The target was an ABM domain-containing protein from Bradyrhizobium. Its binding site combined a helical face, where tryptophans and aliphatic side chains lay beside a cluster of arginines, with an adjoining stretch of strand.

Target sequence: MNVYVSVTGFRPHRGITRLVRFWWHTLRAVRQARAASGNLRVALRPVNGIYHTLTVWTDEASMRAYVKSGAHRRAMIGFRDLGAGKTLGFVSDAEPSWDIAYARWQREARDV

The starting design was a 90-residue minibinder: MTFEEVKEKLKKFEEAAEKGSENPLDKFVDVSLAAEDLVKSSKDGAKSARQLMKIFYPAKERAKKAGNELAFVLALSGYVFAKIILKEAQ

Modelled complex:
Amino acid sequence: MNVYVSVTGFRPHRGITRLVRFWWHTLRAVRQARAASGNLRVALRPVNGIYHTLTVWTDEASMRAYVKSGAHRRAMIGFRDLGAGKTLGFVSDAEPSWDIAYARWQREARDV
Amino acid sequence: MTFEEVKEKLKKFEEAAEKGSENPLDKFVDVSLAAEDLVKSSKDGAKSARQLMKIFYPAKERAKKAGNELAFVLALSGYVFAKIILKEAQ
Repeated sequence: MNVYVSVTGFRPHRGITRLVRFWWHTLRAVRQARAASGNLRVALRPVNGIYHTLTVWTDEASMRAYVKSGAHRRAMIGFRDLGAGKTLGFVSDAEPSWDIAYARWQREARDV
Repeated sequence: MTFEEVKEKLKKFEEAAEKGSENPLDKFVDVSLAAEDLVKSSKDGAKSARQLMKIFYPAKERAKKAGNELAFVLALSGYVFAKIILKEAQ
């Protein structure tokens, strides 16, 4: 059974206020993702000042419904002045390891 | 959600941060969501916010002394969150 994988990496601008705002937007988006129809997993990974979010879904449509609404939509608006991000989505035969997903993100992710 | 449950989740976050090979972000999401639920379910949100400030402040100080910048920033964010909730409750 195929899954849809979304990997985002976000580097917040310097400053504790921006980082706190980034974190609380992220928290709300995670709560929404965990409750969303079709969500199979949410994981966060820090790498060298970049905060990565890995989400896994039963299908791409479920992921897209999540992205365009609710707390995630509000977070995307709030992130405009908080930092820079890149994202990658792909279909997979099974949930990938973090190392595999991160390697793909590094090669293929595009600016948000 | 009880205050003791939030404290236990914070302990697990700190253990993950100390080991260095674990992912403390996932643990801190658990702490943050539990803290929010504690405040929302509390009949006295100001009291709950003060309790949270009393555990997040030392946690950020421990992370600072350990030189763990990620843990410091996360714990500080929890402290700031609780402080904002306290102001709004008064």

All structures and outcomes described here came from computation, and none was measured in an experiment. The binder faced the target with its second and fourth helices and the loop leading into helix 2. Each step made one or two replacements in the best design so far.

Step 1 combined N23P and E36D. The binder's loop residue N23 had hydrogen-bonded to the backbone of target L44 and touched R45, while E36 in helix 2 had formed salt bridges with target R28 and R31. The variant was predicted to associate less readily than the start and was dropped. P23 only grazed target P46, and D36 reached R31 alone. Proline's lack of a hydrogen-bonding side chain or aspartate's shorter reach could have been responsible.

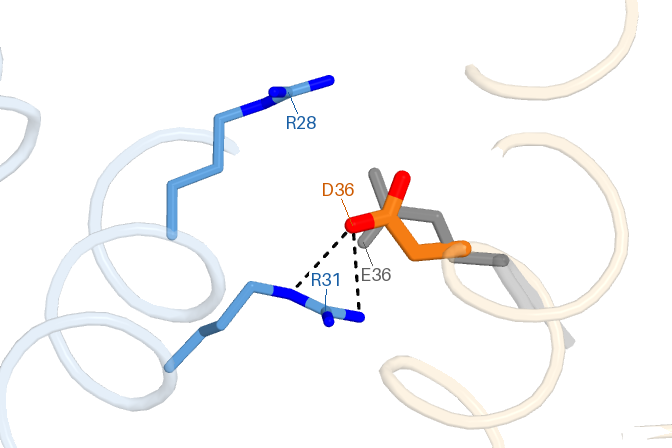
E36D beside target R28 and R31, with the old side chain gray, the new one orange and the target's residues blue. Only one of the repeated predictions is pictured each time, with dashes for its possible hydrogen bonds; the discussion ignores those that don't recur across predictions.

Step 2 made S77T in helix 4, where serine had only brushed target V20, W23 and W24. Incorporating it was predicted to boost affinity greatly, and it was carried forward. T77 rested against both tryptophans, so its extra methyl group probably filled a small hydrophobic gap. Binder V29 also gained contact with target V30.

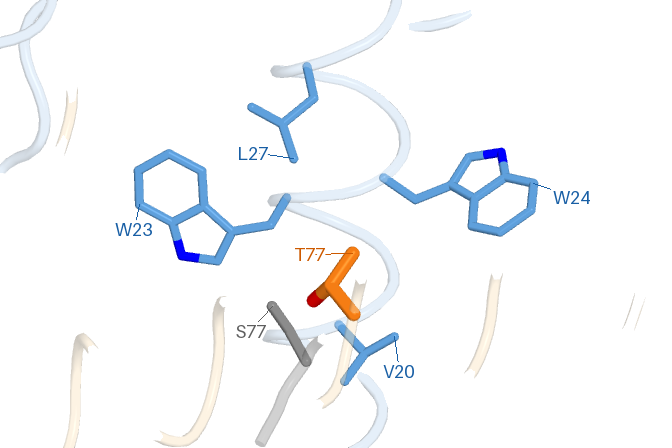
S77T with target V20, W23, W24 and L27.

Step 3 paired V29S with K40N in helix 2. V29 had lain against target V30 and L44, and K40 near the like charge of target R31. The modelled complex was much looser than with the best design so far, and neither replacement was kept. The binder shifted, with S29 hydrogen-bonding to target R31 and R34 and N40 making no lasting contact. The new polar bonds apparently did not repay the lost hydrophobic packing and the broken salt bridge from binder D26 to target R45.

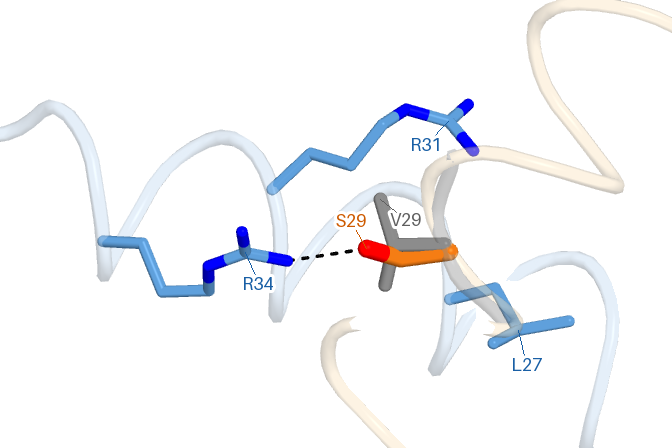
V29S with target L27, R31 and R34, the old binder overlaid on the new pose.

Step 4 tried V29L alone, again replacing the valine that touched target V30 and L44. If this replacement were made, the prediction ran, binding would be severely compromised, so valine stayed. L29 reached target L27, V30 and R34, but binder N23 lost its hydrogen bond to target L44, and binder D26 its salt bridge to R45. The longer side chain may have pushed those neighbours off the strand.

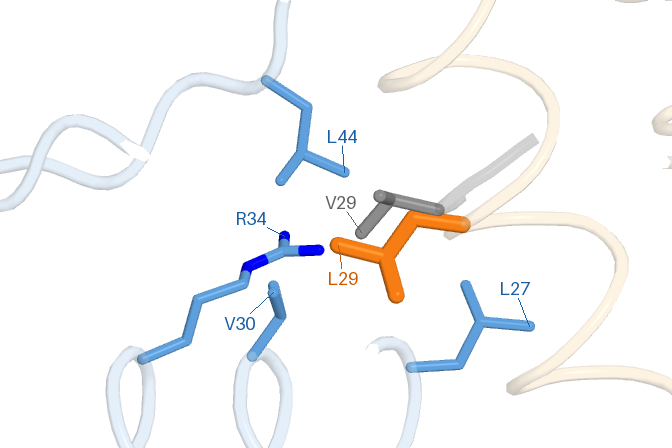
V29L among target L27, V30, R34 and L44.

Step 5 introduced L25Y in helix 2, where leucine had nestled among target W23, L44, R45 and P46. Predicted binding under L25Y was impaired, and leucine was retained. Tyrosine kept only the contact with P46, suggesting that its long, flat ring fitted poorly between the target's helix and strand.

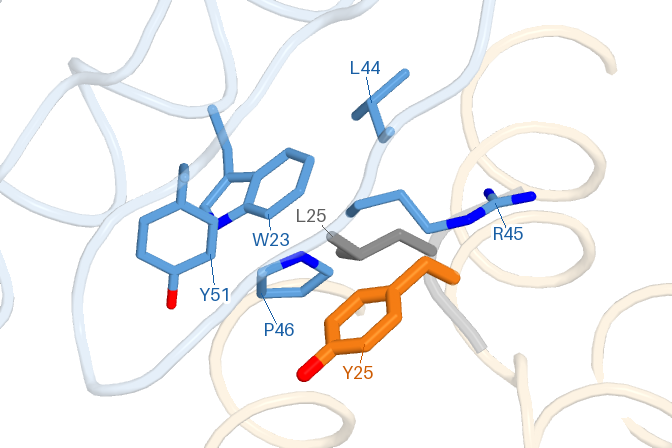
L25Y with target W23, L44, R45, P46 and Y51.

Step 6 made E36P and D37F in helix 2. E36 had formed salt bridges with target R28 and R31, and D37 with R31. The variant was expected to associate far less readily than the best design so far and was set aside. P36 scarcely reached R31, and F37 found no stable partner. The pair removed both negative charges from this spot, and proline may also have strained the helix.

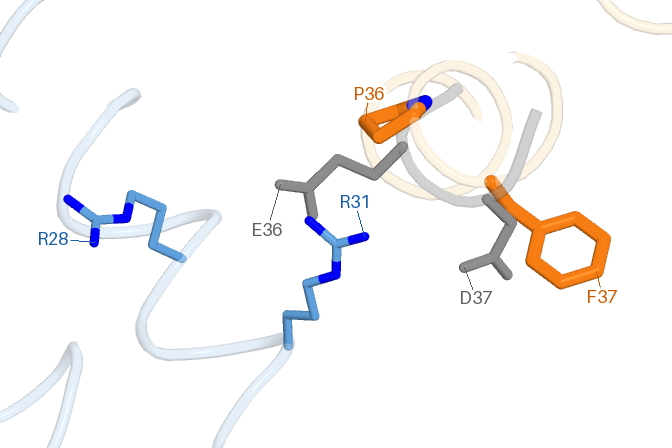
E36P and D37F opposite target R28 and R31.

Step 7 combined N23E in the loop with I85Y in helix 4. N23 had hydrogen-bonded to the backbone of target L44, whereas I85 had no consistent contact. Incorporating the pair raised predicted affinity, and both joined S77T in the best design so far. E23 made no steady contact in this model, but Y85 lay against target W24, and binder F28 gained contact with target W23. Wider coverage of the tryptophans was a plausible cause, although this step could not separate the two replacements.

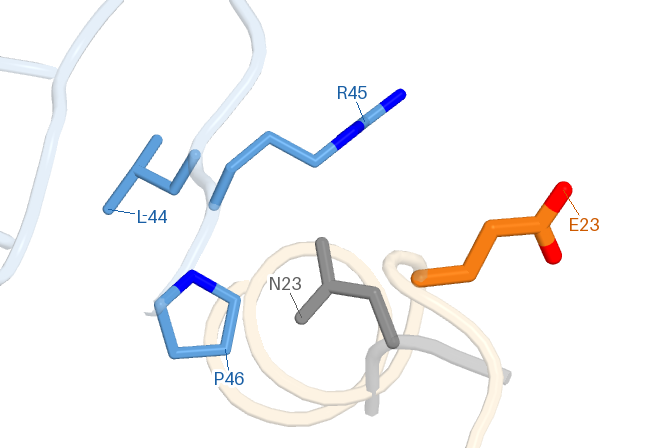
N23E near target L44, R45 and P46.

Step 8 made D26Y in helix 2. The aspartate had held both a hydrogen bond to the backbone of target L44 and a salt bridge with R45. The complex bearing D26Y was computed to be much looser, and aspartate stayed. Y26 leaned on target R34 in a shifted pose, while binder L25 lost target R45, P46 and Y51. The small carboxylate had probably anchored this end of the helix to the strand.

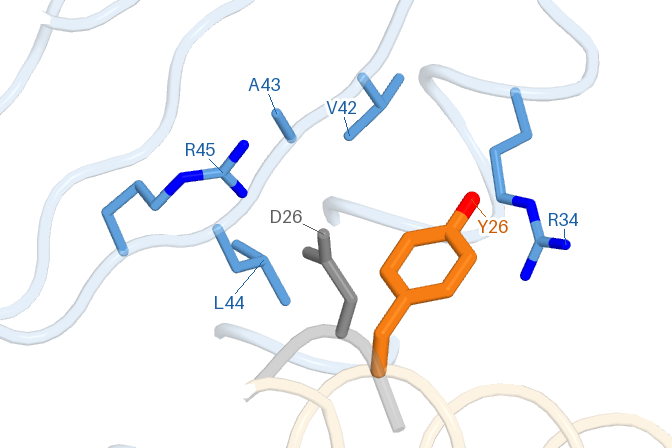
D26Y with target R34, V42, A43, L44 and R45.

Step 9 introduced E22P at a binder loop position that had no lasting contact with the target. With this replacement, the prediction was that binding would be improved, and it was carried forward. P22 had no steady partner either, so the contacts did not explain the gain. Proline restricts backbone motion and might have steadied the loop.

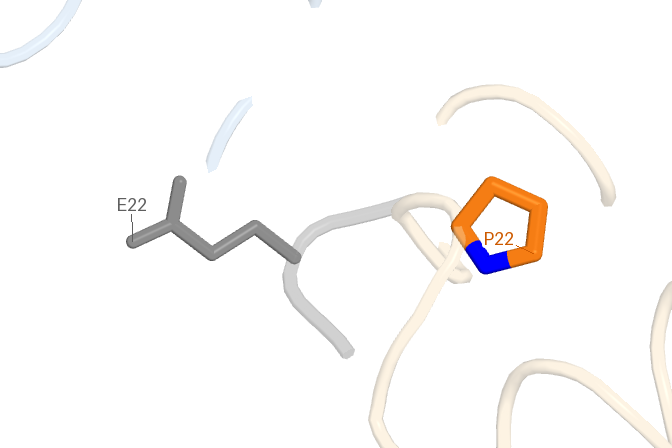
E22P with the old binder overlaid on the new pose and no target residue near enough to draw.

Step 10 tried T77Y in helix 4, where threonine now touched target V20 and W23. Computed binding under T77Y was impaired, so threonine remained. Y77 spread across target V20, W23, W24 and L27, but binder F81 lost its hold on V20 and W23. The large ring seemed to win its contacts at a neighbour's expense.

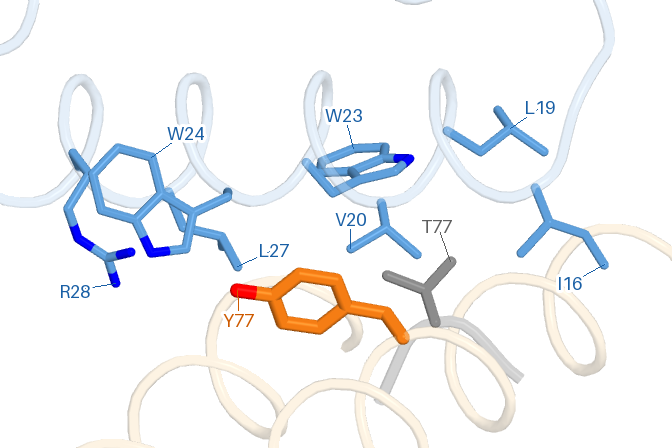
T77Y with target I16, L19, V20, W23, W24, L27 and R28.

Step 11 paired V29W in helix 2 with V80I in helix 4. V29 had touched target L27 and L44, and V80 had touched target V20. The variant was predicted to associate far less readily and was discarded. It could not be placed reliably on the target, leaving no new contacts to interpret. Crowding by tryptophan would fit the result for V29L, but a cost from V80I could not be excluded.

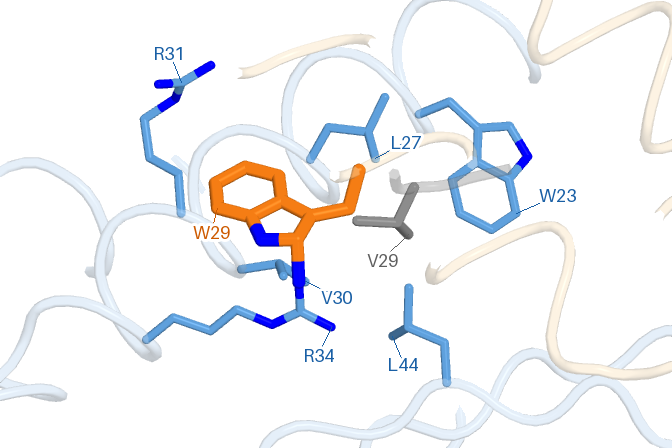
V29W with target W23, L27, V30, R31, R34 and L44.

Step 12 made D26F and E36V. D26 had bonded to target R45 and the L44 backbone, and E36 to target R28 and R31. Incorporating both was expected to reduce affinity sharply, and neither was kept. The binder moved, placing F26 against target V30, R34 and V42, and V36 against target W24. As with D26Y, hydrophobic contact appeared a poor substitute for the polar anchor, though the share due to E36V was unknown.

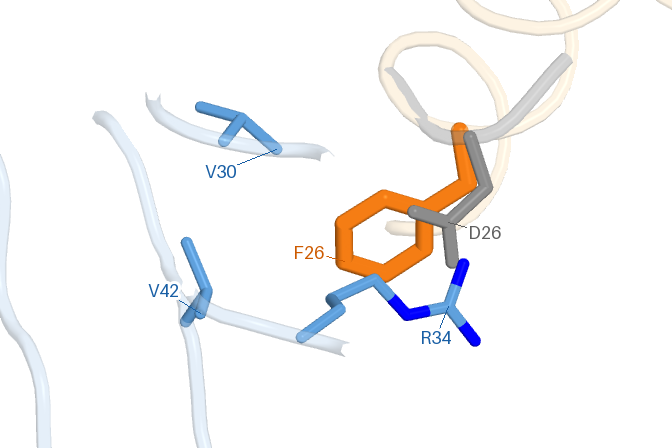
D26F with target V30, R34 and V42, the old binder overlaid on the new pose.

Step 13 introduced F28L in helix 2, whose phenylalanine had rested on target W23. The modelled complex was much looser than with the best design so far, so phenylalanine stayed. L28 made no persistent contact, and binder L25, V29 and T77 lost target Y51, L44 and V20, respectively. The aromatic ring probably both reached the tryptophan and supported the surrounding packing.

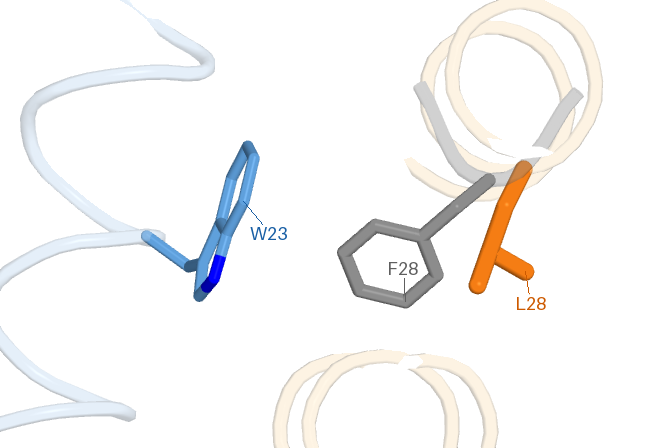
F28L beside target W23.

Step 14 tried E36W, replacing the glutamate that bridged target R28 and R31. If it were made, predicted binding would be essentially untouched, and the best design so far stood. W36 lay against target W24 and R28. Tryptophan can pack well with both aromatic rings and arginine, which may have offset the missing salt bridges.

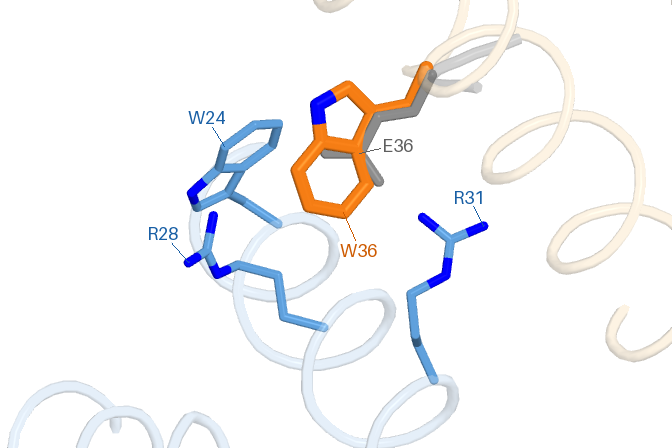
E36W with target W24, R28 and R31.

Step 15 made L33N in helix 2. Leucine had touched target L27 and R31, with a backbone hydrogen bond to the latter. Binding under L33N was predicted to be impaired, and leucine was kept. N33 preserved the interactions with R31 but lost L27, presumably because a polar amide suited that hydrophobic side chain less well.

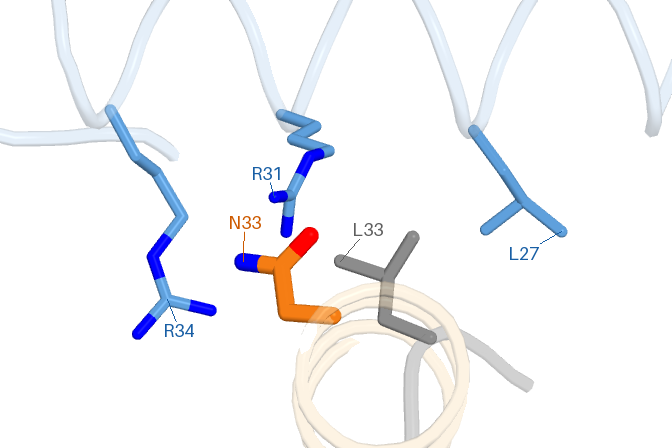
L33N with target L27, R31 and R34.

Step 16 combined E23M in the loop with F81I in helix 4. E23 by now lay against target R45 and P46, while F81 spanned target V20, W23, W24 and L27. The variant was computed to associate far less readily and was dropped. M23 had no stable partner, and I81 retained only W24. Losing the broad aromatic surface was a likely cause, although F81I was not tested alone.

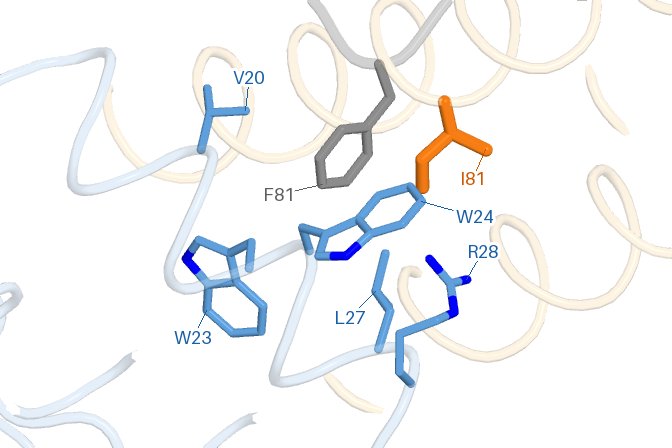
F81I with target V20, W23, W24, L27 and R28.

Step 17 paired L25V with V80L. L25 had contacted target W23, L44, R45, P46 and Y51, and V80 had sat on target V20. Incorporating the two greatly reduced predicted affinity, and both were left behind. V25 no longer reached R45 or Y51, L80 merely skimmed target V20 and W24, and binder L76 lost target I16. Too little bulk at binder position 25, an awkward fit at 80, or both could have accounted for this.

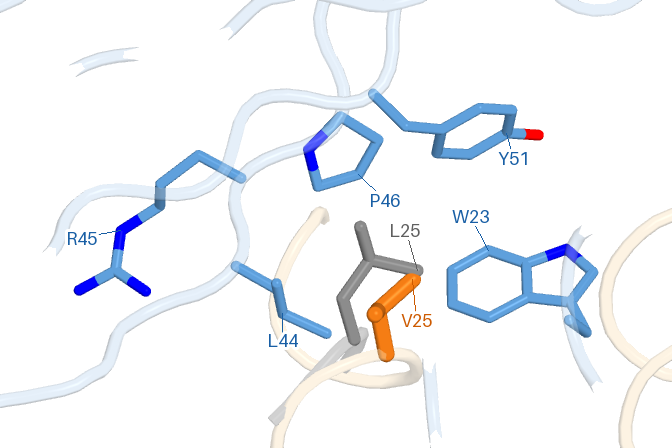
L25V with target W23, L44, R45, P46 and Y51.

Step 18 made E23N, restoring the starting residue where glutamate had touched target R45 and P46. The complex was predicted to be about as tight as before, and E23 stayed. N23 regained the hydrogen bond to the backbone of target L44 and touched R45. The two residues seemed interchangeable, which pointed to I85Y as the likelier source of the gain in step 7.

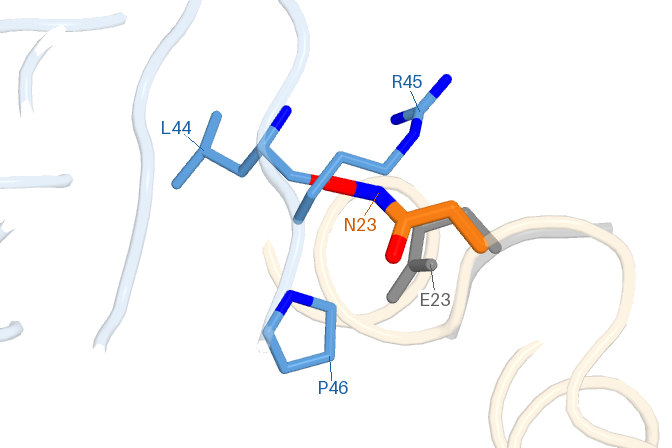
E23N near target L44, R45 and P46.

The best design overall carried E22P, N23E, S77T and I85Y, and was predicted to bind far better than the start.

Its sequence: MTFEEVKEKLKKFEEAAEKGSPEPLDKFVDVSLAAEDLVKSSKDGAKSARQLMKIFYPAKERAKKAGNELAFVLALTGYVFAKIYLKEAQ

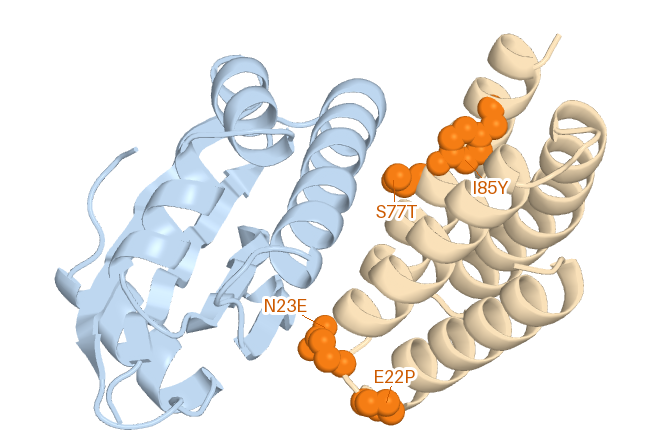
The whole final complex, with the target pale blue, the binder pale orange and the side chains that differ from the start as orange spheres.

The predictions favored a binder that covered the hydrophobic face around target V20, W23, W24 and L27 with closely sized side chains. On the binder, that meant phenylalanine at 28 and probably 81, leucine at 33, and threonine rather than serine or tyrosine at 77. Tyrosine at 85 appeared to extend the cover over target W24. Valine remained the choice at binder position 80, though its alternatives were tested only in pairs.

Toward the target's strand, the predictions favored leucine at binder position 25, a compact valine at 29, and aspartate at 26 to engage target R45 and the L44 backbone. The preceding binder loop did better with proline at 22 and accepted glutamate or asparagine at 23. Acidic binder residues at 30, 36 and 37 complemented target R28, R31 and R34, although position 30 was never varied and tryptophan served about as well at 36.

The changes to avoid, by these predictions, were aromatic rings at binder positions 25, 26 and 77, larger side chains at 29, leucine at 28, asparagine at 33, and probably serine at 29 or proline within helix 2. Touching more of the target did not help when neighbouring binder residues lost their own hold.